# A nanobody against a Halalkalibacter DnaD domain protein

The surface this nanobody covers on the DnaD domain protein from Halalkalibacter is mostly helical. Aliphatic and aromatic side chains occupy its middle, with charged residues around them and loops along one edge.

Target sequence: MDLQQNQRKDSVTGLSEEEKVINYYETITLEKLLKERYEGSKLVKEDLEMIQELQSNFKLPDPVIKVLIDFVFITQDFQLPKFRIDQIASDWSRKKVSTVKQAMEFAKSELDYSRR

Starting nanobody: QVQLVESGGGLVQAGGSLRLSCAASGYDVLLNPMGWFRQAPGKEREGVAAMYSTFDITLYADSVKGRFTISRDKGKNTVYLQMDSLKPEDTATYYCAALPRGSLSATPDHWGQGTQVTVSS

Co-folded model of the target and the binder:
């Protein structure tokens, strides 16, 4: 594999895969993330209200909120059940999750625990 | 534009193995969910395996757990399905799919053309 091909696959910046994931959540807007998962215009009013409550009621940075939403979406059969959102948001707030890296680590830990 | 190209299908005897590949362009398999689906003649298309590389999550249909493994190539935008201990009931056209934006529907937005896997008894 020549250098041009490898650099295209490693992204424009040459970031590691972990760095690419972190940069994704740091830079994507919540609107664009929701659009990519839900085609934003099809979300029901209750989903949007729940997301606004998440942003208001828990002291979590926006990139962390994006990780939380995406994680719940993927693990809850492509749905955003309020009880699960609230459960994780409360837990991460108590643990003072403040970075994408931390959120990713706790998300993976949550998955391992729930499989027991 | 998303393009998905499956390869690796073929004829194999029961108990054998095959590895399917899905080369993707226009869709970053690290950042976005990918899946393998299959459709046997006269049946509905069904999910086989899914990969959410962002969280190191893989999911499998009950019928293939322990026999099939989804993975990806870290240096290429390519996803694999390793199929071991194949059974005649695994005979189907296998499709890789970009799991849909709007994944609340059962149907992915983008499919490859499919690759035939035939398992003889």
């Amino acid at each position: 594999m020549d250098l041009q091909q490898n650099q295209r696959k490693d992204s424009v910046t040459g970031l590691s895969e972990e760095e690419k994931v972190i940069n994704y959540y740091e830079t994507i807007t919540l609107e664009k993330l929701l659009k990519e998962r839900y085609e934003g215009s099809k979300l029901v009013k209750e989903d949007l209200e729940m997301i606004q409550e998440l942003q208001s009621n828990f002291k979590l940075p926006d990139p962390v909120i994006k990780v939380l939403i995406d994680f719940v979406f993927i693990t809850q059969d492509f749905q955003l059940p309020k009880f699960r959102i609230d459960q994780i948001a409360s837990d991460w707030s108590r643990k003072k999750v403040s970075t994408v890296k931390q959120a990713m680590e706790f998300a993976k830990s949550e998955l391992d625990y729930s499989r027991r | 534009q998303v393009q998905l190209v499956e390869s690796g299908g073929g004829l194999v005897q029961a108990g054998g193995s095959l590895r399917l590949s899905c080369a993707a362009s226009g869709y970053d398999v690290l950042l976005n969910p990918m899946g393998w689906f299959r459709q046997a003649p006269g049946k509905e298309r069904e999910g086989v395996a899914a990969m959410y590389s962002t969280f190191d999550i893989t999911l499998y249909a009950d019928s293939v757990k322990g026999r099939f493994t989804i993975s990806r190539d870290k240096g290429k935008n390519t996803v694999y399905l390793q199929m071991d201990s194949l059974k005649p009931e695994d005979t189907a056209t296998y499709y890789c799919a970009a799991l849909p934006r709007g994944s609340l529907s059962a149907t992915p937005d983008h499919w490859g053309q499919g690759t035939q896997v035939t398992v003889s008894s």

Numbering is sequential along each chain, with no antibody scheme applied. None of these binders has been made or assayed, so all structures and effects on binding are predictions.

At the start, CDR1 residues L30 and L31 cover the target's V21. In CDR2, F55 lies among the target's V67, D70, F71, I74, M104 and A107, while CDR3 reaches toward its E39 and F78. Each variant is built on, and compared with, the incumbent, the best design so far.

## The I74 face and the V21 helix

Y52R/I57F/G102Y is computed to be strongly unfavorable. The new F57 and Y102 both reach the target's I74, but R52 gives up the tyrosine's contacts with I74 and F78 and brings a positive charge near the target's R37. The nanobody also settles differently. Repulsion is a plausible cause, though the added bulk could contribute.

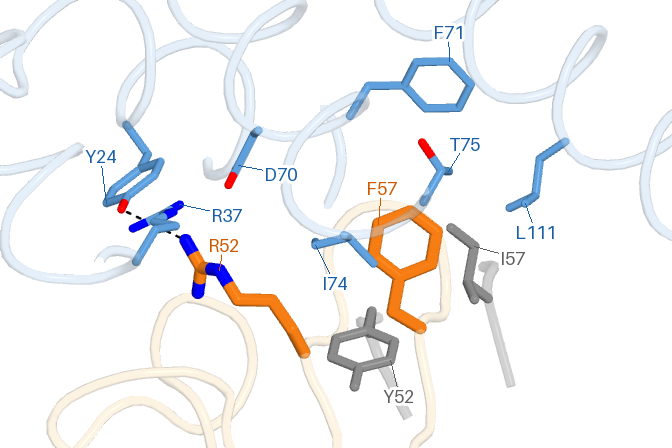
I57F and Y52R near the target's R37, I74 and L111, with old side chains gray, new ones orange and target residues blue. Only one of the repeated predictions is pictured each time, with dashes for its possible hydrogen bonds; only those that persist from model to model count as bonds in the text.

Y52W/L99F is computed to be neutral, so the starting design stays. In CDR2, W52 keeps the target's I74 and F78 and extends to R37 and D70, while CDR3 position 99 makes no lasting contact with either side chain. Covering more of the target brings no evident gain here.

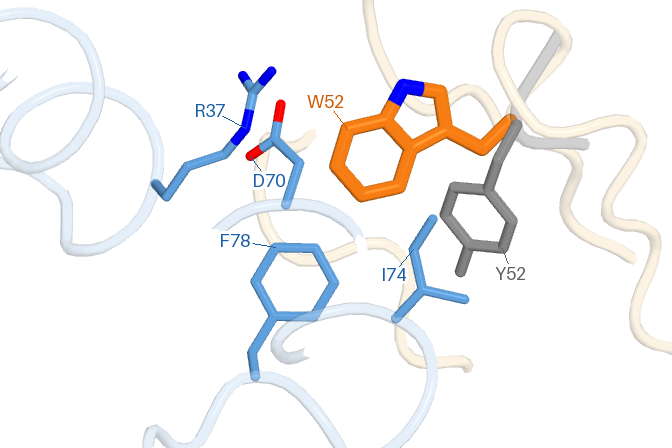
Y52W beside the target's R37, D70, I74 and F78.

For L30Y/L99V, the computed effect is unfavorable. L30 lies against the target's E17, K20 and V21, whereas tyrosine loses K20. The binding orientation moves, and framework K74 lets go of E17. Since position 99 again stays clear of the target, a poorly fitting ring at 30 is the likelier explanation.

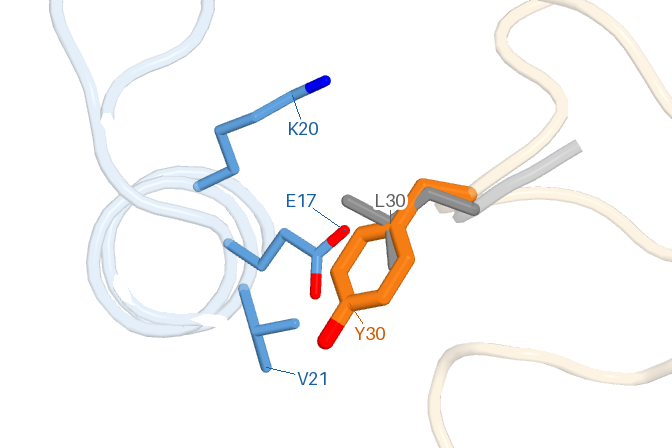
L30Y against the target's E17, K20 and V21.

## Around D70 and the D77 loop

T54K/S103N is computed to be favorable and becomes the incumbent. In CDR2, threonine touched the target's Y25 and M104; lysine runs along V21 and Y25 and forms a salt bridge with D70. Its hydrocarbon stem and charged tip seem suited to this mixed surface, despite the target's nearby R37. In CDR3, N103 adds a hydrogen bond to the target's D77, so either change may be helping.

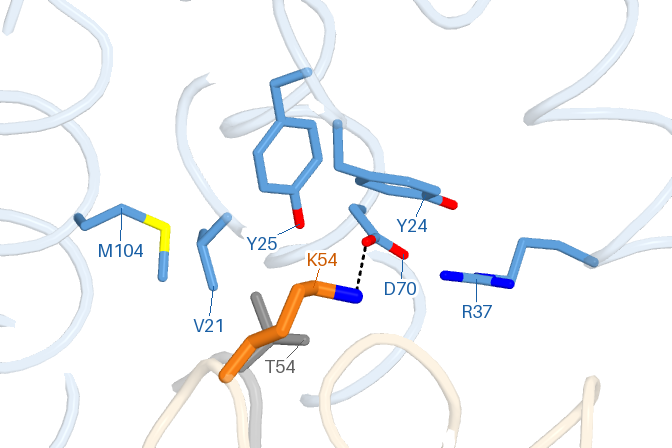
T54K among the target's V21, Y25, R37, D70 and M104.

L31S/F55Y is computed to be strongly unfavorable, and no reliable binding arrangement emerges. L31 had covered the target's V21 and Y24, and F55 had occupied the hydrophobic patch around F71. Serine removes nonpolar surface and tyrosine brings a hydroxyl to an oily site; either could be costly.

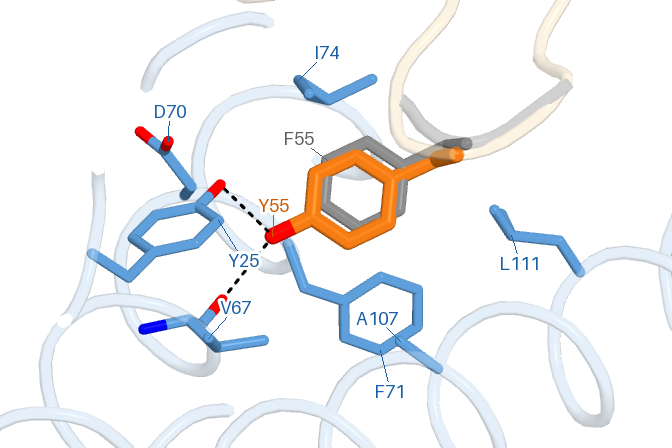
F55Y with the target's V67, F71, I74 and A107.

The CDR3 pair G102V/S105R is computed to be favorable and is carried forward. V102 only grazes the target's I74 and D77, where glycine grazed F78, and R105 has no persistent partner. Elsewhere, the nanobody's Y52 gains a hydrogen bond to R37, K54 reaches M104, and F55 trades F71 for L111. The new side chains' own contacts explain little, so the benefit may be indirect.

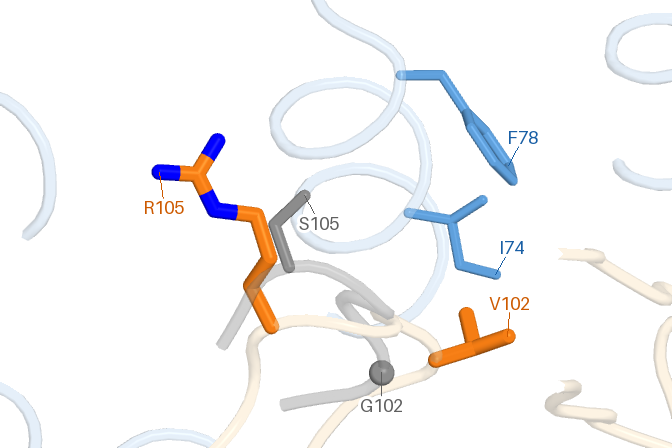
G102V and S105R, shown with the target's I74 and F78.

## CDR1 and CDR2 across the helices

L30N/P100Q comes out strongly unfavorable in the computation. Asparagine merely brushes the target's E17, abandoning K20 and V21, and the nanobody's D28 loses its salt bridge to K20. In CDR3, Q100 rests against the target's R37 as proline did, which points to the lost hydrophobic cover at 30 as the more probable cause.

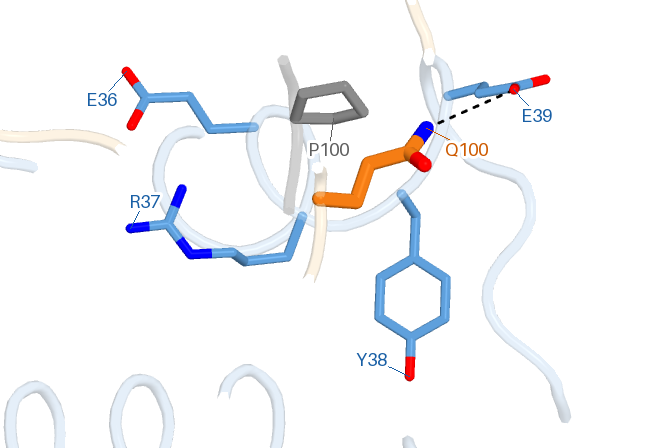
P100Q beside the target's E36, R37, Y38 and E39.

K54T/D109L is computed to be unfavorable. Restoring threonine keeps the target's Y25 and M104 but forfeits V21, the hydrogen bond to Y25 and the D70 salt bridge. A new contact between CDR3's L109 and the target's E39 does not rescue the variant. This supports a role for lysine at 54 without isolating it.

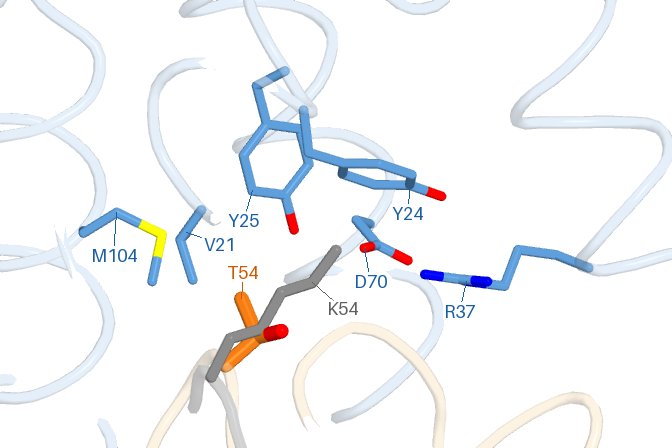
K54T facing the target's V21, Y25, D70 and M104.

With P33Q/I57E, the computed result is strongly unfavorable. I57 in CDR2 had bridged the target's I74, F78 and L111, and glutamate retains only a glancing contact with L111. A carboxylate is probably a poor match for these nonpolar neighbors. Q33 also loses proline's light contact with the target's R37 and may loosen CDR1.

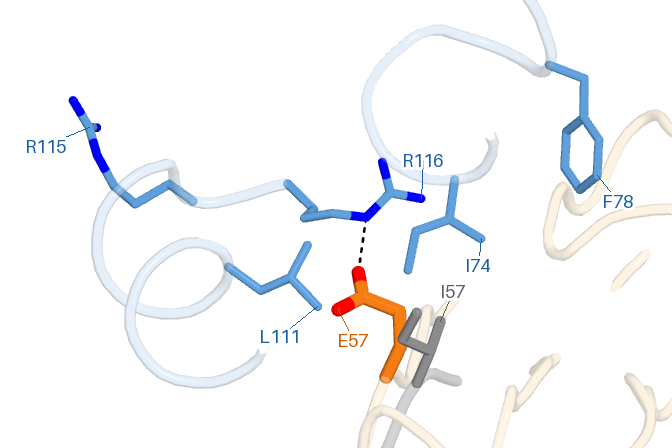
I57E near the target's I74, F78 and L111.

L30R/D109G is also computed to be strongly unfavorable. Arginine leaves the target's V21 and sets its charge beside K20, while the nanobody's D28–K20 bridge and its framework K74 contact with E17 both disappear. Position 109 has no stable partner before or after, so the trouble probably centers on 30.

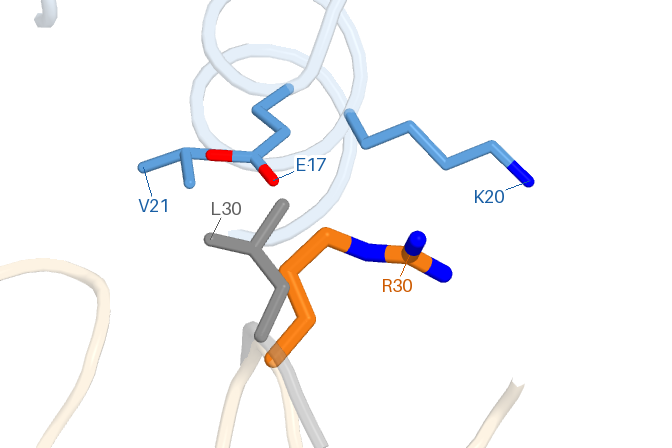
L30R beside the target's E17, K20 and V21.

Within CDR2, K54I/I57A is computed to be strongly unfavorable. I54 contacts the target's V21, Y24 and Y25 but cannot pair with D70, and A57 falls short of I74, F78 and L111. The nanobody's F55 also shifts from M104 and L111 toward V67 and F71. Losing a charge pair and losing nonpolar contact may both matter.

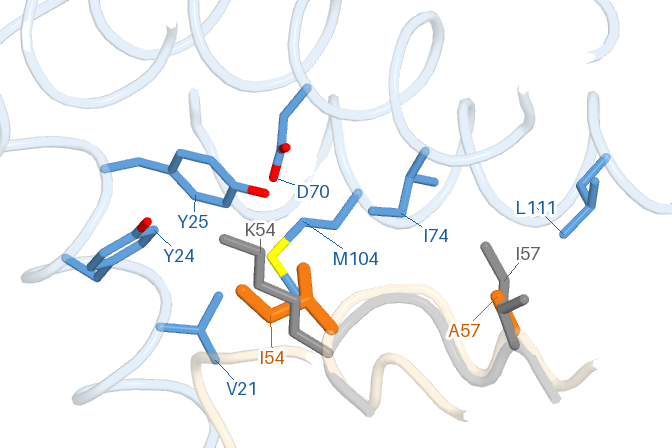
K54I and I57A with the target's V21, Y25, D70, I74 and L111.

D28E/L59F has an unfavorable computed effect. Glutamate preserves the charge in CDR1 but not the salt bridge to the target's K20, suggesting that side-chain length matters. In CDR2, F59 loses leucine's contact with the target's F78, and the nearby F55 slips off I74. Even conservative changes can break a contact.

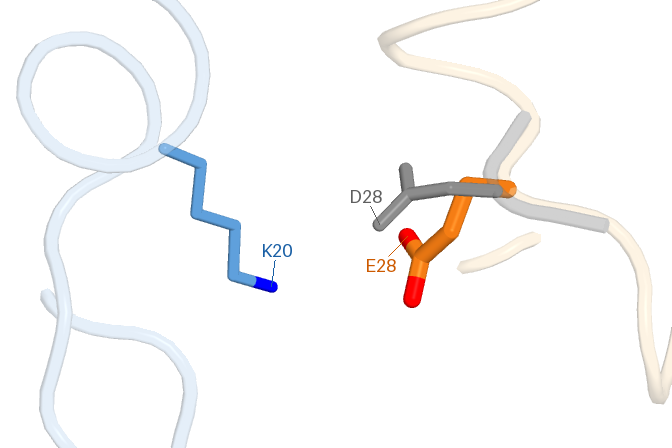
D28E next to the target's K20.

## The R37 region and its flanks

Y52D/S53I/P100L is computed to be favorable and takes over as incumbent. D52 stays against the target's I74 but loses tyrosine's hydrogen bonds to R37 and D70, and I53 finds no consistent partner. L100 exchanges proline's contact with the target's R37 for light touches on E36, R37, E39, F73 and I74. Meanwhile the nanobody's P33 reaches I74, and F55 engages V67 and F71 in place of D70 and L111. A smaller residue at 52 may let the loops seat better, but the three changes cannot be separated.

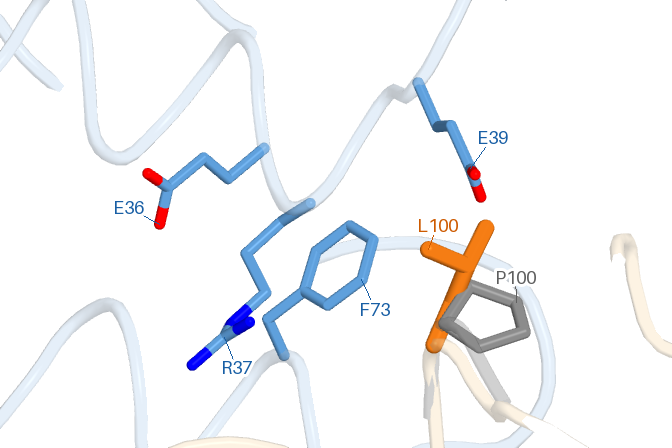
P100L near the target's E36, R37, E39 and F73, with the old binder laid onto the new pose.

L30H/K54G/N103E is computed to be strongly unfavorable. H30 only skims the target's E17, K20 and V21, G54 surrenders the D70 salt bridge and the Y25 contact, and E103 places a negative charge near the target's D77. Each is a plausible liability.

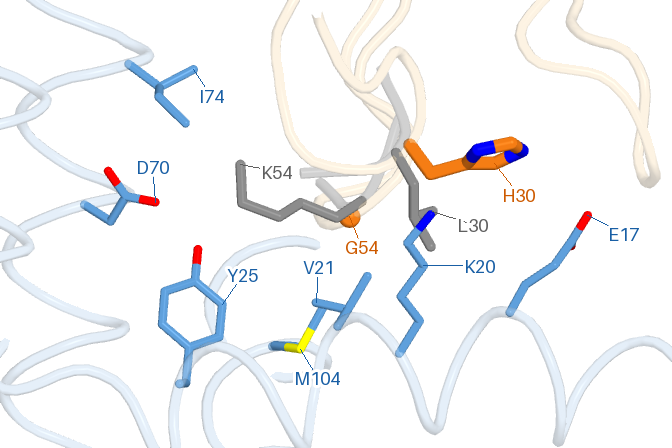
K54G and L30H with the target's E17, K20, V21, Y25 and D70.

For L31S/D56W, the computation is strongly unfavorable and yields no dependable complex. L31 had contacted the target's V21 and Y24, with a backbone hydrogen bond to R37, whereas D56 only brushed K108 and L111. Both variants containing S31 lose a defined binding mode, which implicates that change, although tryptophan at 56 could also interfere.

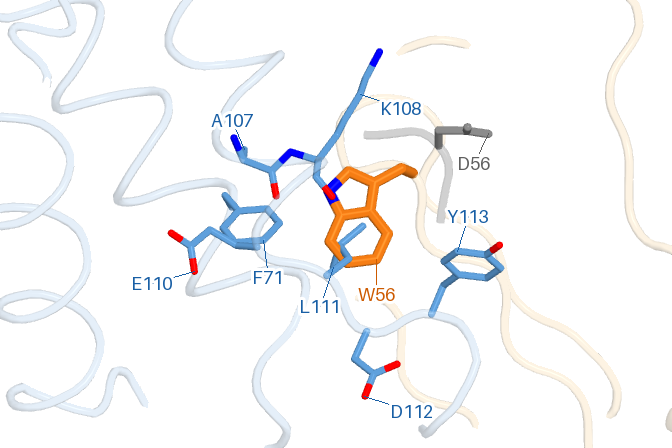
D56W near the target's K108 and L111, with the variant laid onto the earlier design's pose.

L100Q/R105N is computed to be neutral and is not kept. Q100 replaces leucine's light contacts with hydrogen bonds to the target's backbone at R37 and E39. N105 loses the salt bridge that R105 makes to the target's D77 in this incumbent. Gain and loss may cancel, or neither may matter much.

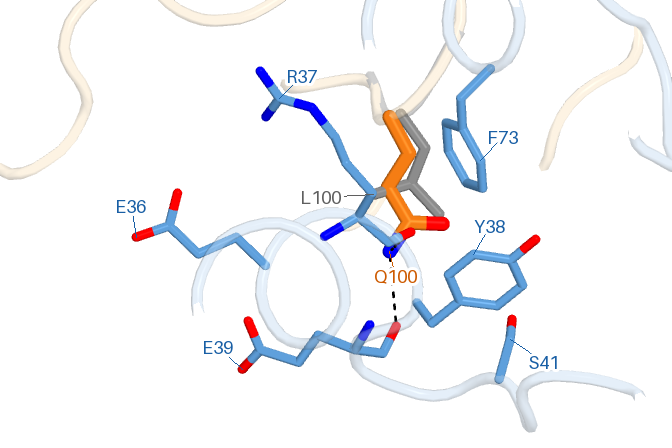
L100Q beside the target's R37, E39 and F73.

## The V21 and F71 patches

L30M/N103F is computed to be unfavorable. Methionine keeps leucine's partners on the target, E17, K20 and V21, and F103 only grazes D77 and F78. The visible losses lie elsewhere: the nanobody's R101 releases the target's F73 and the Q76 backbone, and framework G75 loses its hydrogen bond to E17. The ring at 103 may be disturbing CDR3.

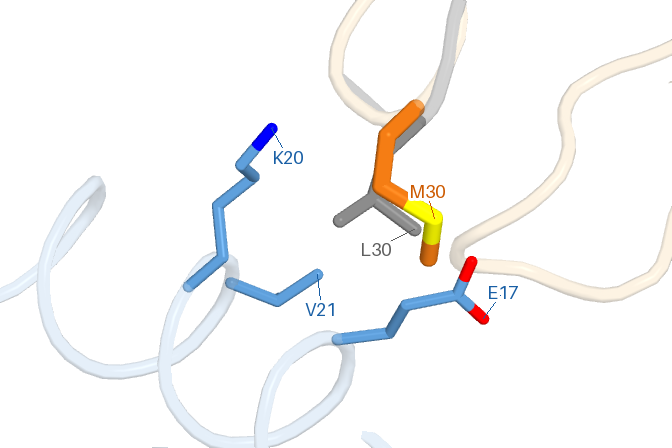
M30 replacing L30 against the target's E17, K20 and V21.

F55W/D56N gives an unfavorable computed result. Tryptophan retains all of phenylalanine's partners and adds the target's K108, but the nanobody's K54 loses M104, and N56 drops aspartate's faint contacts with K108 and L111. The larger ring may crowd the site, or removing the negative charge near K108 may hurt.

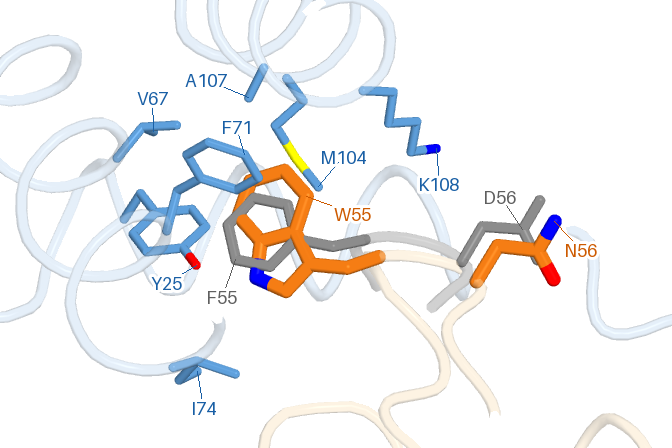
F55W and D56N among the target's V67, F71, I74, M104 and K108.

## What the target wants

The best design carries Y52D/S53I/T54K/P100L/G102V/S103N/S105R. It is computed to be much more favorable than the start, with a confidently modelled interface.

Final nanobody: QVQLVESGGGLVQAGGSLRLSCAASGYDVLLNPMGWFRQAPGKEREGVAAMDIKFDITLYADSVKGRFTISRDKGKNTVYLQMDSLKPEDTATYYCAALLRVNLRATPDHWGQGTQVTVSS

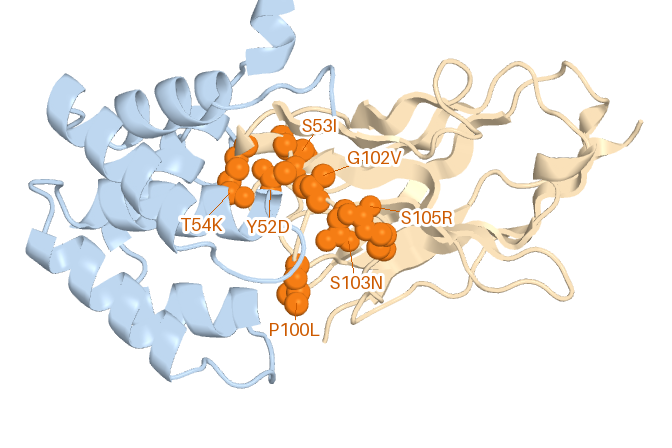
The whole final complex, with the target pale blue, the binder pale orange and side chains that differ from the start as orange spheres.

Because changes came in groups, preferences at single positions are inferences. The predictions favor leucines at nanobody positions 30 and 31 over the target's V21, phenylalanine at 55 among V67, F71, I74, M104 and A107, and isoleucine at 57 beside L111. At 54 they favor lysine, which lies across nonpolar surface and still reaches the target's D70.

Around that core, the nanobody's framework R72 pairs with the target's E17. In CDR3, R101 hydrogen-bonds to the target's backbone at F73, Q76 and F78, V102 meets I74, and R105 pairs with D77. Position 100 appears to accept either leucine or glutamine.

The predictions argue against polar or bulky residues at 30, serine at 31, enlarging the ring at 55, and shrinking or charging 57. They also disfavor arginine at 52 near the target's R37, arginine at 30 near its K20, and glutamate at 103 near its D77.